# Reviewing a minibinder for an Xcc1710-like protein

The target, an Xcc1710-like domain-containing protein from Gammaproteobacteria: MVTLFLAIAVQFQLDNNENIEAIVTVCEDYIDTRNTRLKESFLITPEAVIPHWRPNRAIDIRSADLEALLETKAEIYLVGTGPDQYFPQALELQSFIKIGKTIDFMHSRAACHTYNLLAGEGRKVAAAIIIESD

The starting design, a 91-residue minibinder: NKKKSSIKDKAVELLIEHWKDYRVDNYEERVEKFEKRLKKVIPDDDDKLVKMIVEAFKRIYYQIRFNPDMTEEEVRRKFVHFIEIIKLAVQ

Predicted complex (target, then binder):
Amino acid sequence: MVTLFLAIAVQFQLDNNENIEAIVTVCEDYIDTRNTRLKESFLITPEAVIPHWRPNRAIDIRSADLEALLETKAEIYLVGTGPDQYFPQALELQSFIKIGKTIDFMHSRAACHTYNLLAGEGRKVAAAIIIESD
Amino acid sequence: NKKKSSIKDKAVELLIEHWKDYRVDNYEERVEKFEKRLKKVIPDDDDKLVKMIVEAFKRIYYQIRFNPDMTEEEVRRKFVHFIEIIKLAVQ
């Protein structure tokens, strides 16, 4: 007598990565994470969304703003520079270079996409994302 | 110093060589080749520098692979910026 119903043979425990912060929607003037709509520049790590990152535009980024990103103690650092690519002078990146960490600059949409991929892979990534506001 | 300047020039030359054909599917092989050649240029006692350069190089290919909308000019600007970082790090 075969009495094993399939219900006991497979139990799916889905770990769907709801435990990490991720970006859901990117629009020109706002970005949604799972539980938060951001209308101003922000930082994100797999553990937390940190609102109110000071720069509104990439040209306004200062060393102190990058130190806030460095203080997340990640292994990978991303900066979304708004609608256009912006690269600060390499001298402004010395604090990252001195400790052997890299920091990557790209459009904010690309940074959000790259953050999601790396965080979803379990990497220690932190991103600072500019949302330009008038 | 002339020795550090020669190392910087060789590292930059390696980066430019690998930039020319950035849209290849065999990026893992290219990264391994780049790392092997970079280790011949950078002194053995500077492993942090080699690791930093190689990891940054890997991430450029990673971003290109996962952001297909990047234009050739955008990719070029990332490599140029990376070269400037290397010049500073080797000083």

The site combined a hydrophobic patch around target F87, A90, L93 and I97, a strand carrying D104, F105 and M106, and a helical face running from A110 to E121. The binder met it mainly with helices 3 and 4. All structures and binding outcomes here were computed, and none was measured.

Each step made several replacements in the binder and was compared with the incumbent, the best design up to that point.

## 1. Binder positions 66, 74 and 89

Replacing F to L at position 66, E to R at position 74 and A to L at position 89 made binding far less likely, by the model. F66, on helix 3, had lain against target L117, its backbone hydrogen-bonded to H113. On helix 4, E74 had contacted target Q85 and A89 had grazed I97. The variant could not be placed reliably, so the cause remained unclear.

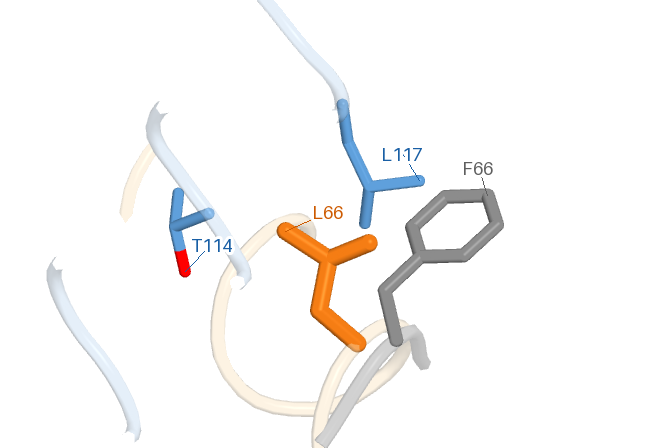
F to L at position 66 near target T114 and L117, overlaid on the earlier pose, with the old side chain gray, the new one orange and target residues blue. Here and below, any dashes link polar atoms that lie close in one sampled model; the description keeps to bonds found in a majority of the models.

## 2. Binder positions 63 and 67

With Q to K at position 63 and N to S at position 67, the design was expected to be a much weaker binder. Q63, on helix 3, had hydrogen-bonded to target D104 and touched M106, while the loop residue N67 had rested on A110. Lysine might seem a natural partner for aspartate, but no dependable complex emerged to show such a pairing.

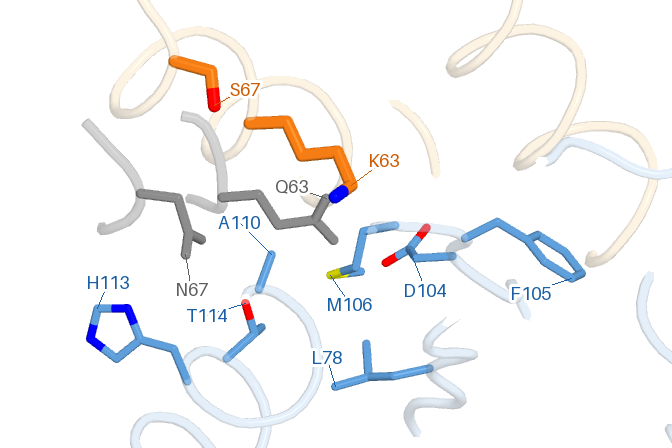
Q to K at position 63 and N to S at position 67, overlaid on the earlier pose near target D104, M106 and A110.

## 3. Binder positions 63 and 74

Q to R at position 63 with E to A at position 74 also sharply lowered the modelled chance of binding. The placement was uncertain. A long cation may have suited the space by target D104 and M106 less well than neutral glutamine, though alanine also removed most of the side chain that had met target Q85.

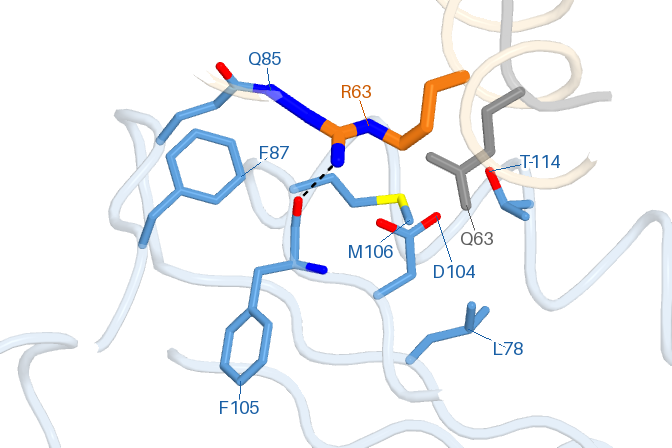
Q to R at position 63, with target D104, F105 and M106.

## 4. Binder positions 62 and 74

The variant with Y to F at position 62 and E to Q at position 74 was predicted to bind far more weakly. Y62, on helix 3, had touched target L118 and hydrogen-bonded to E121. One replacement removed its hydroxyl and the other removed a charge beside target Q85. Without a trustworthy pose, their effects could not be separated.

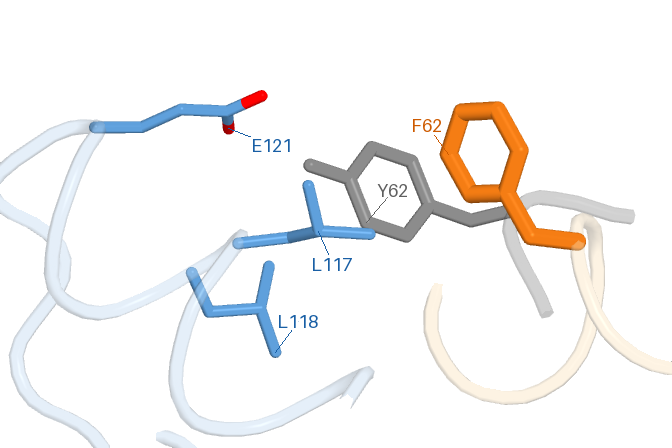
Y to F at position 62, overlaid on the earlier pose beside target L117, L118 and E121.

## 5. Binder positions 56, 85 and 88

A to F at position 56, I to V at position 85 and L to V at position 88 gave a design more likely to bind, by the model, and it became the incumbent. On helix 4, V85 kept isoleucine's contact with target I97 but lost L93, while V88 retained A90 and I97 and added L91.

On helix 3, A56 had brushed target T102, and F56 made no lasting contact. Binder K48 gained a hydrogen bond to the backbone of target K98 and a contact with G100, and binder M52 reached T102. The smaller valines may have let the helices settle differently, but no replacement was tested alone.

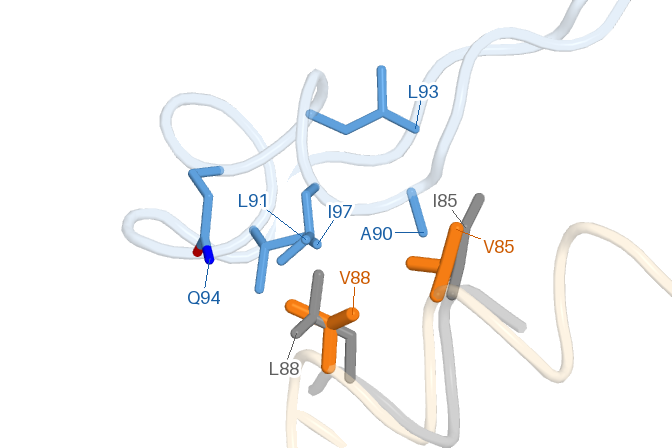
L to V at position 88 and I to V at position 85, with target A90, L91, L93 and I97.

## 6. Binder positions 67 and 84

Binding became much less likely in the model after N to T at position 67 and E to G at position 84. In the incumbent, N67 touched target A110 and hydrogen-bonded to T114, while E84 only skimmed A90. No reliable pose was found. Glycine may have destabilized helix 4, or branched threonine may have fitted the loop poorly.

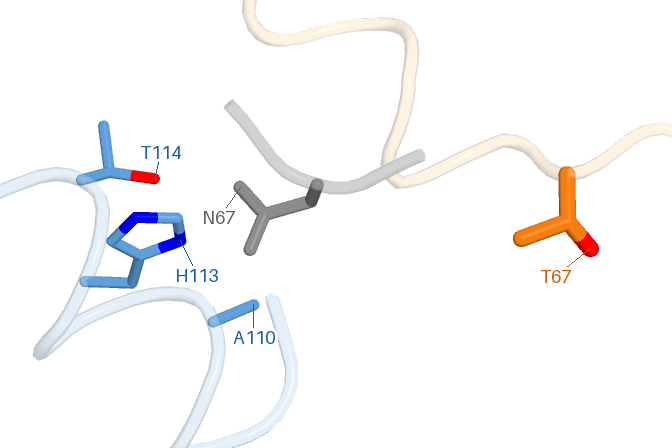
N to T at position 67, overlaid on the earlier pose near target A110, H113 and T114.

## 7. Binder positions 77 and 82

R to Y at position 77 and F to H at position 82 produced a much weaker expected binder. Both lay on helix 4, where R77 had stretched along target Q85 and F87, and F82 had hardly reached T102. The complex was unresolved. A rigid ring may have been a poor substitute for flexible arginine, or F82 may have supported the binder's own fold.

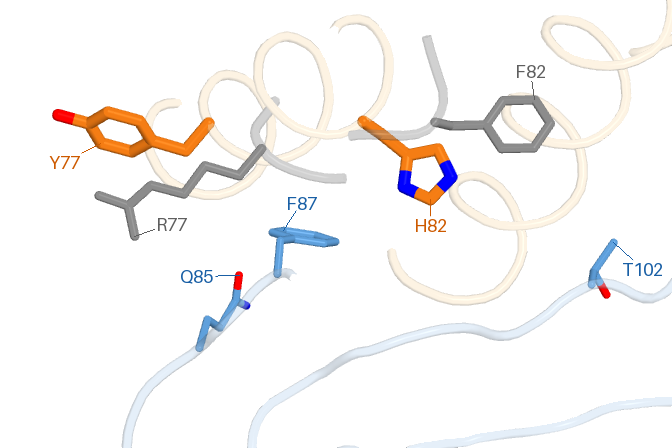
R to Y at position 77 and F to H at position 82, with target Q85, F87 and T102.

## 8. Binder positions 62 and 85

Combining Y to F at position 62 with V to L at position 85 left the design less likely to bind, by the model. Y62 had only grazed target R123 in the incumbent, whereas F62 lay against L117, L118 and E121. L85 exchanged target I97 for A90 and L93.

Binder M52 gained target I97 and binder E55 formed a salt bridge with R123, but K48 lost its bond to the target K98 backbone and M52 left G100. Leucine may have shifted the binder enough to outweigh the new contacts.

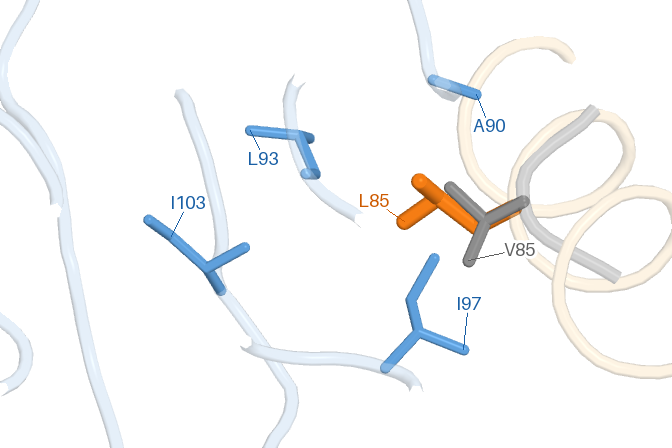
V to L at position 85, with target A90, L93 and I97.

## 9. Binder positions 59 and 66

Predicted binding fell steeply with R to Y at position 59 and F to M at position 66. R59, on helix 3, had touched target I76, hydrogen-bonded to T102 and formed a salt bridge with D104. Tyrosine could not supply that charge, and methionine replaced the ring beside target L117. The variant had no credible placement to show which mattered.

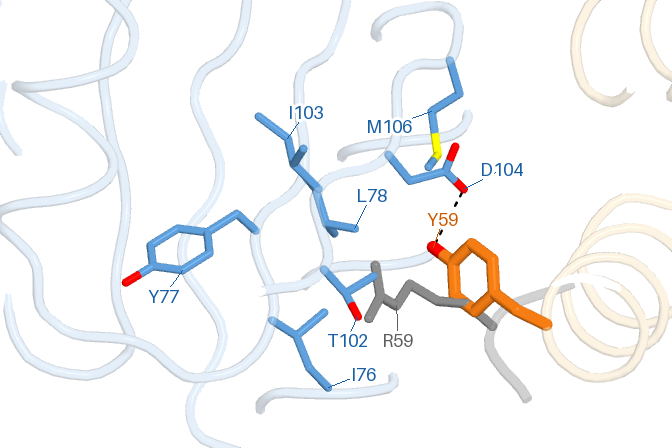
R to Y at position 59, with target I76, T102 and D104.

## 10. Binder positions 59 and 66 again

R to E at position 59 and F to H at position 66 likewise made the design far less likely to bind, by the model. Its pose was indeterminate. Glutamate put an acid where arginine had paired with target D104, making repulsion plausible. Both failures at position 59 fitted a need for arginine, but each also altered the residue beside target L117.

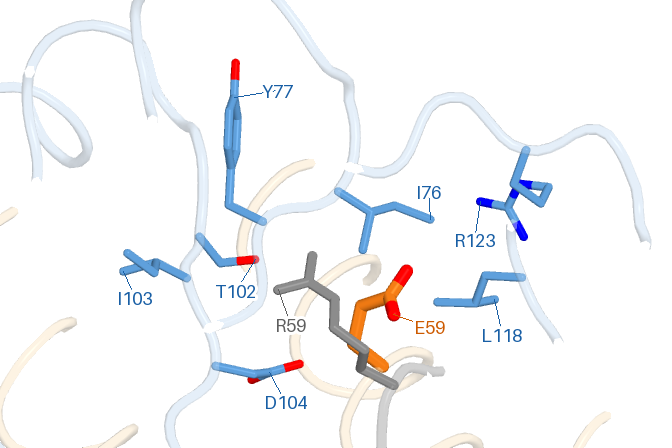
R to E at position 59, overlaid on the earlier pose near target I76, T102, D104 and R123.

## 11. Binder positions 67, 81 and 84

A far weaker binder was expected from N to R at position 67, H to R at position 81 and E to P at position 84. H81, on helix 4, had nestled against target F87 and F105 and hydrogen-bonded to the P88 backbone. The variant gave up that ring and the asparagine bonded to target T114, and proline probably distorted helix 4. No convincing complex was obtained.

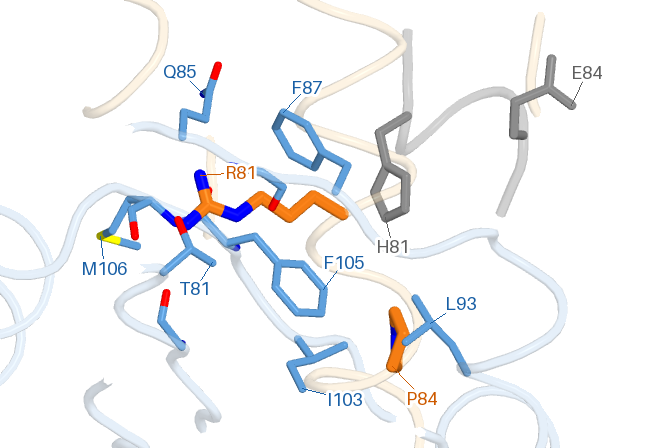
H to R at position 81 and E to P at position 84, overlaid on the earlier pose near target F87, L93 and F105.

## 12. Binder positions 77 and 85

After R to L at position 77 and V to Y at position 85, the model judged binding much less likely. Leucine removed the long polar side chain beside target Q85 and F87, and tyrosine added bulk where valine had met I97. Crowding would agree with step 8, but the uncertain pose left this an inference.

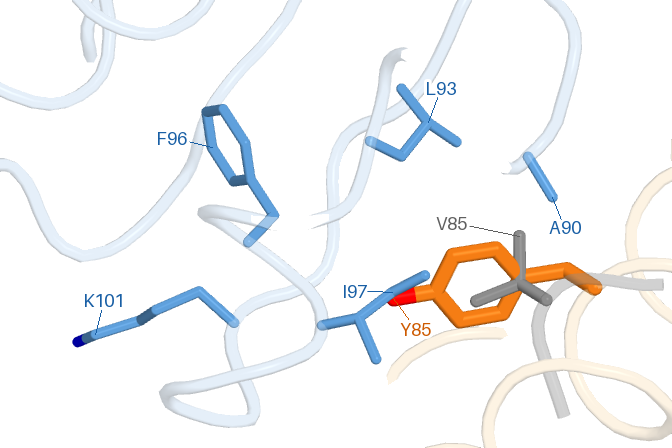
V to Y at position 85, with target A90, L93 and I97.

## 13. Binder positions 48 and 62

K to R at position 48 with Y to F at position 62 was expected to be a stronger binder and became the incumbent. K48 had bonded to the target K98 backbone and touched G100, whereas R48 lay along K98, I99 and G100. F62 traded tyrosine's faint contact with target R123 for T114, L117 and L118, and binder M52 gained I97.

A nonpolar ring plausibly suited these leucines. However, F62 had also appeared in the losing steps 4 and 8, so it could not take the credit alone.

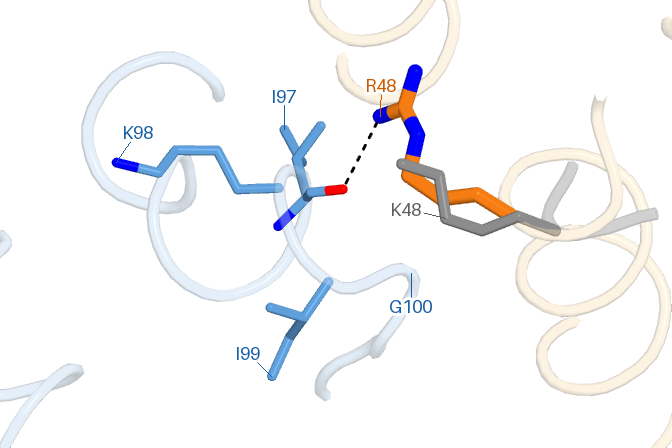
K to R at position 48, with target I97, K98, I99 and G100.

## 14. Binder positions 67 and 81

N to D at position 67 and H to F at position 81 greatly reduced the predicted likelihood of binding. D67 lost asparagine's hydrogen bond to target T114 and only brushed H107 and A110. F81 kept target F87 and F105 and touched P88 and L93, but could not hydrogen-bond to the P88 backbone.

Binder M52 also lost target I97 and G100, and binder F62 lost T114. Histidine's polar bond may have held the interface in register in a way that extra hydrophobic contact could not.

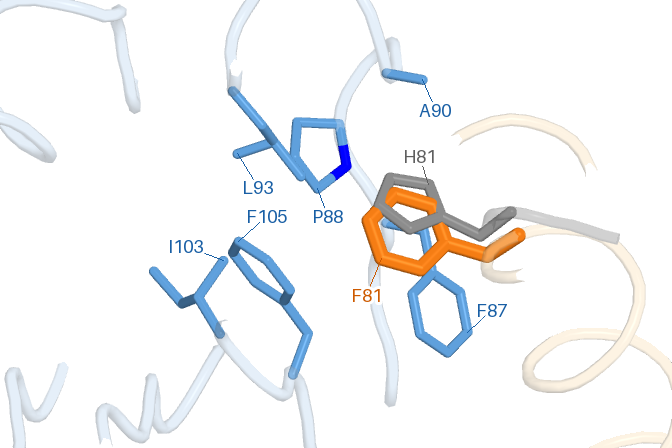
H to F at position 81, with target F87, P88, L93 and F105.

## 15. Binder positions 22 and 52

The design with Y to G at position 22 and M to V at position 52 was expected to bind much more weakly. M52 had spanned target I97, G100 and T102, a reach that valine probably lacked. Y22, in a loop, had no persistent target contact, but glycine could have loosened the fold. The variant could not be positioned with confidence.

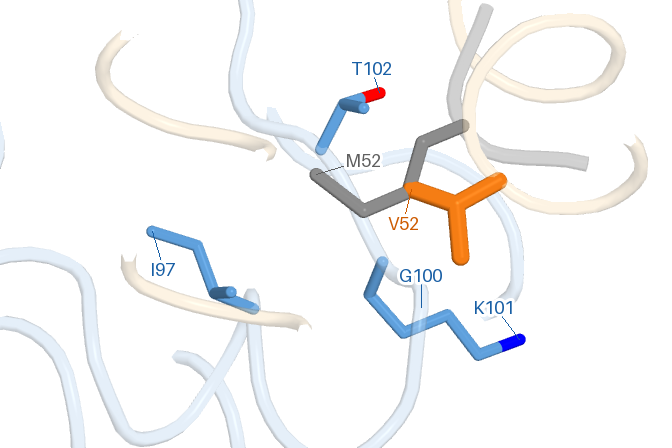
M to V at position 52, overlaid on the earlier pose near target I97, G100 and T102.

## 16. Binder positions 55 and 62

By the model, E to R at position 55 and F to H at position 62 made binding far less likely. On helix 3, E55 had skimmed target T102, and R55 hydrogen-bonded to the G100 backbone. H62, however, kept none of phenylalanine's contacts with target T114, L117 and L118.

Binder Q63 lost a hydrogen bond to target T114, and binder K78 lost its salt bridge with D104. The smaller, more polar ring may have been unable to hold the leucine surface.

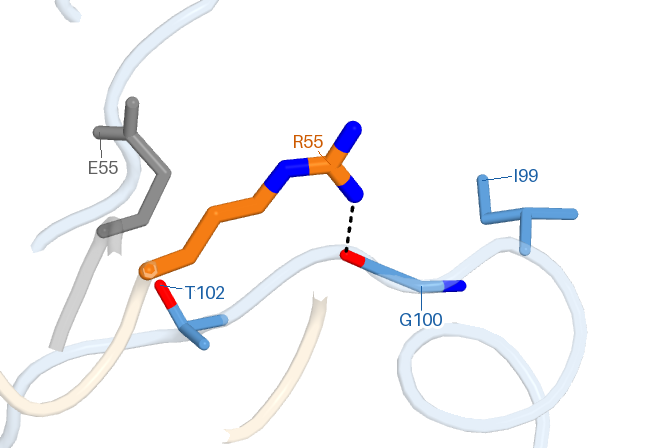
E to R at position 55, with target I99, G100 and T102.

## 17. Binder positions 66 and 67

F to N at position 66 with N to D at position 67 yielded a stronger predicted binder, which became the incumbent. N66 still touched target L117 but lost the backbone hydrogen bond to H113. D67 merely grazed A110, and both it and binder Q63 lacked the earlier bonds to target T114. Binder F62 gained target E121 and binder V85 gained A90.

These contacts did not readily explain the improvement. It did show that F66 was dispensable in this setting, and the tolerance of D67 pointed toward F81 as the likelier problem in step 14.

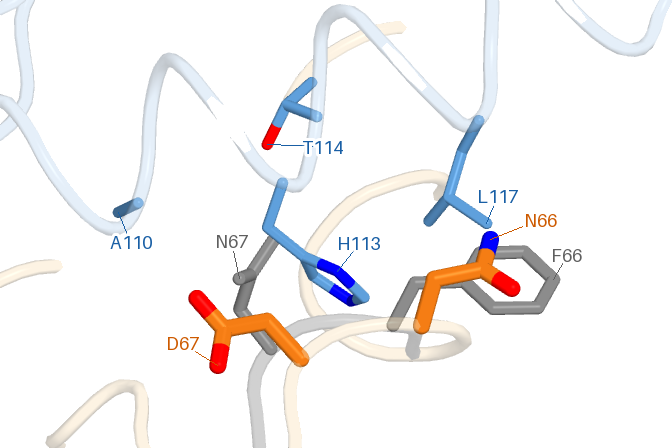
F to N at position 66 and N to D at position 67, with target A110, H113, T114 and L117.

## The resulting design

The best design overall came from step 17: NKKKSSIKDKAVELLIEHWKDYRVDNYEERVEKFEKRLKKVIPDDDDRLVKMIVEFFKRIYFQIRNDPDMTEEEVRRKFVHFIEVIKVAVQ

It carried the replacements from steps 5, 13 and 17, leaving R48, F56, F62, N66, D67, V85 and V88. Its interface was modelled with confidence, and it was expected to be a far stronger binder than the starting design.

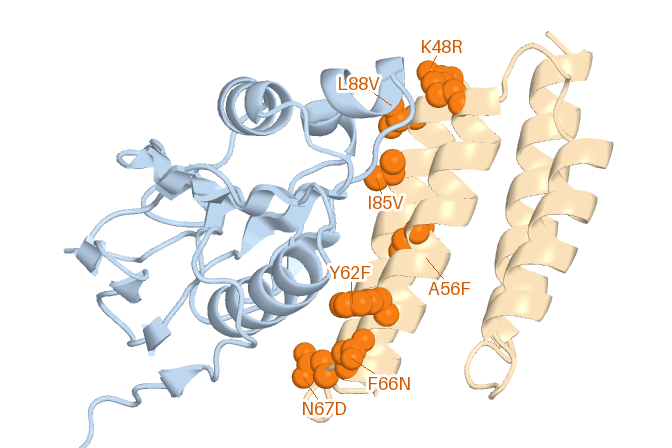
The final complex, with the target pale blue, the binder pale orange and side chains that differ from the start as orange spheres.

## What the target wanted

On binder helix 4, the predictions favored compact valines at positions 85 and 88 against target A90, L91 and I97. They also favored H81, which combined ring contacts to target F87 and F105 with a hydrogen bond to the P88 backbone. Binder E74 and R77 held target Q85, while K78, never replaced, paired with D104 and bonded to the F105 backbone.

On helix 3, they favored long side chains, with R48 and M52 covering target I97 to T102 and R59 on I76, although R59 ended near the like charge of target R123. Neutral Q63 met target M106, and a nonpolar ring at position 62 covered L117 and L118. The smaller, polar N66 and D67 were favored as a pair.

The predictions disfavored designs with leucine or tyrosine at position 85, histidine at 62, a cation at 63, glycine or proline at 84, or the loss of M52, R59, E74, R77 or H81. Because every step combined replacements, these remained tentative preferences for any single position.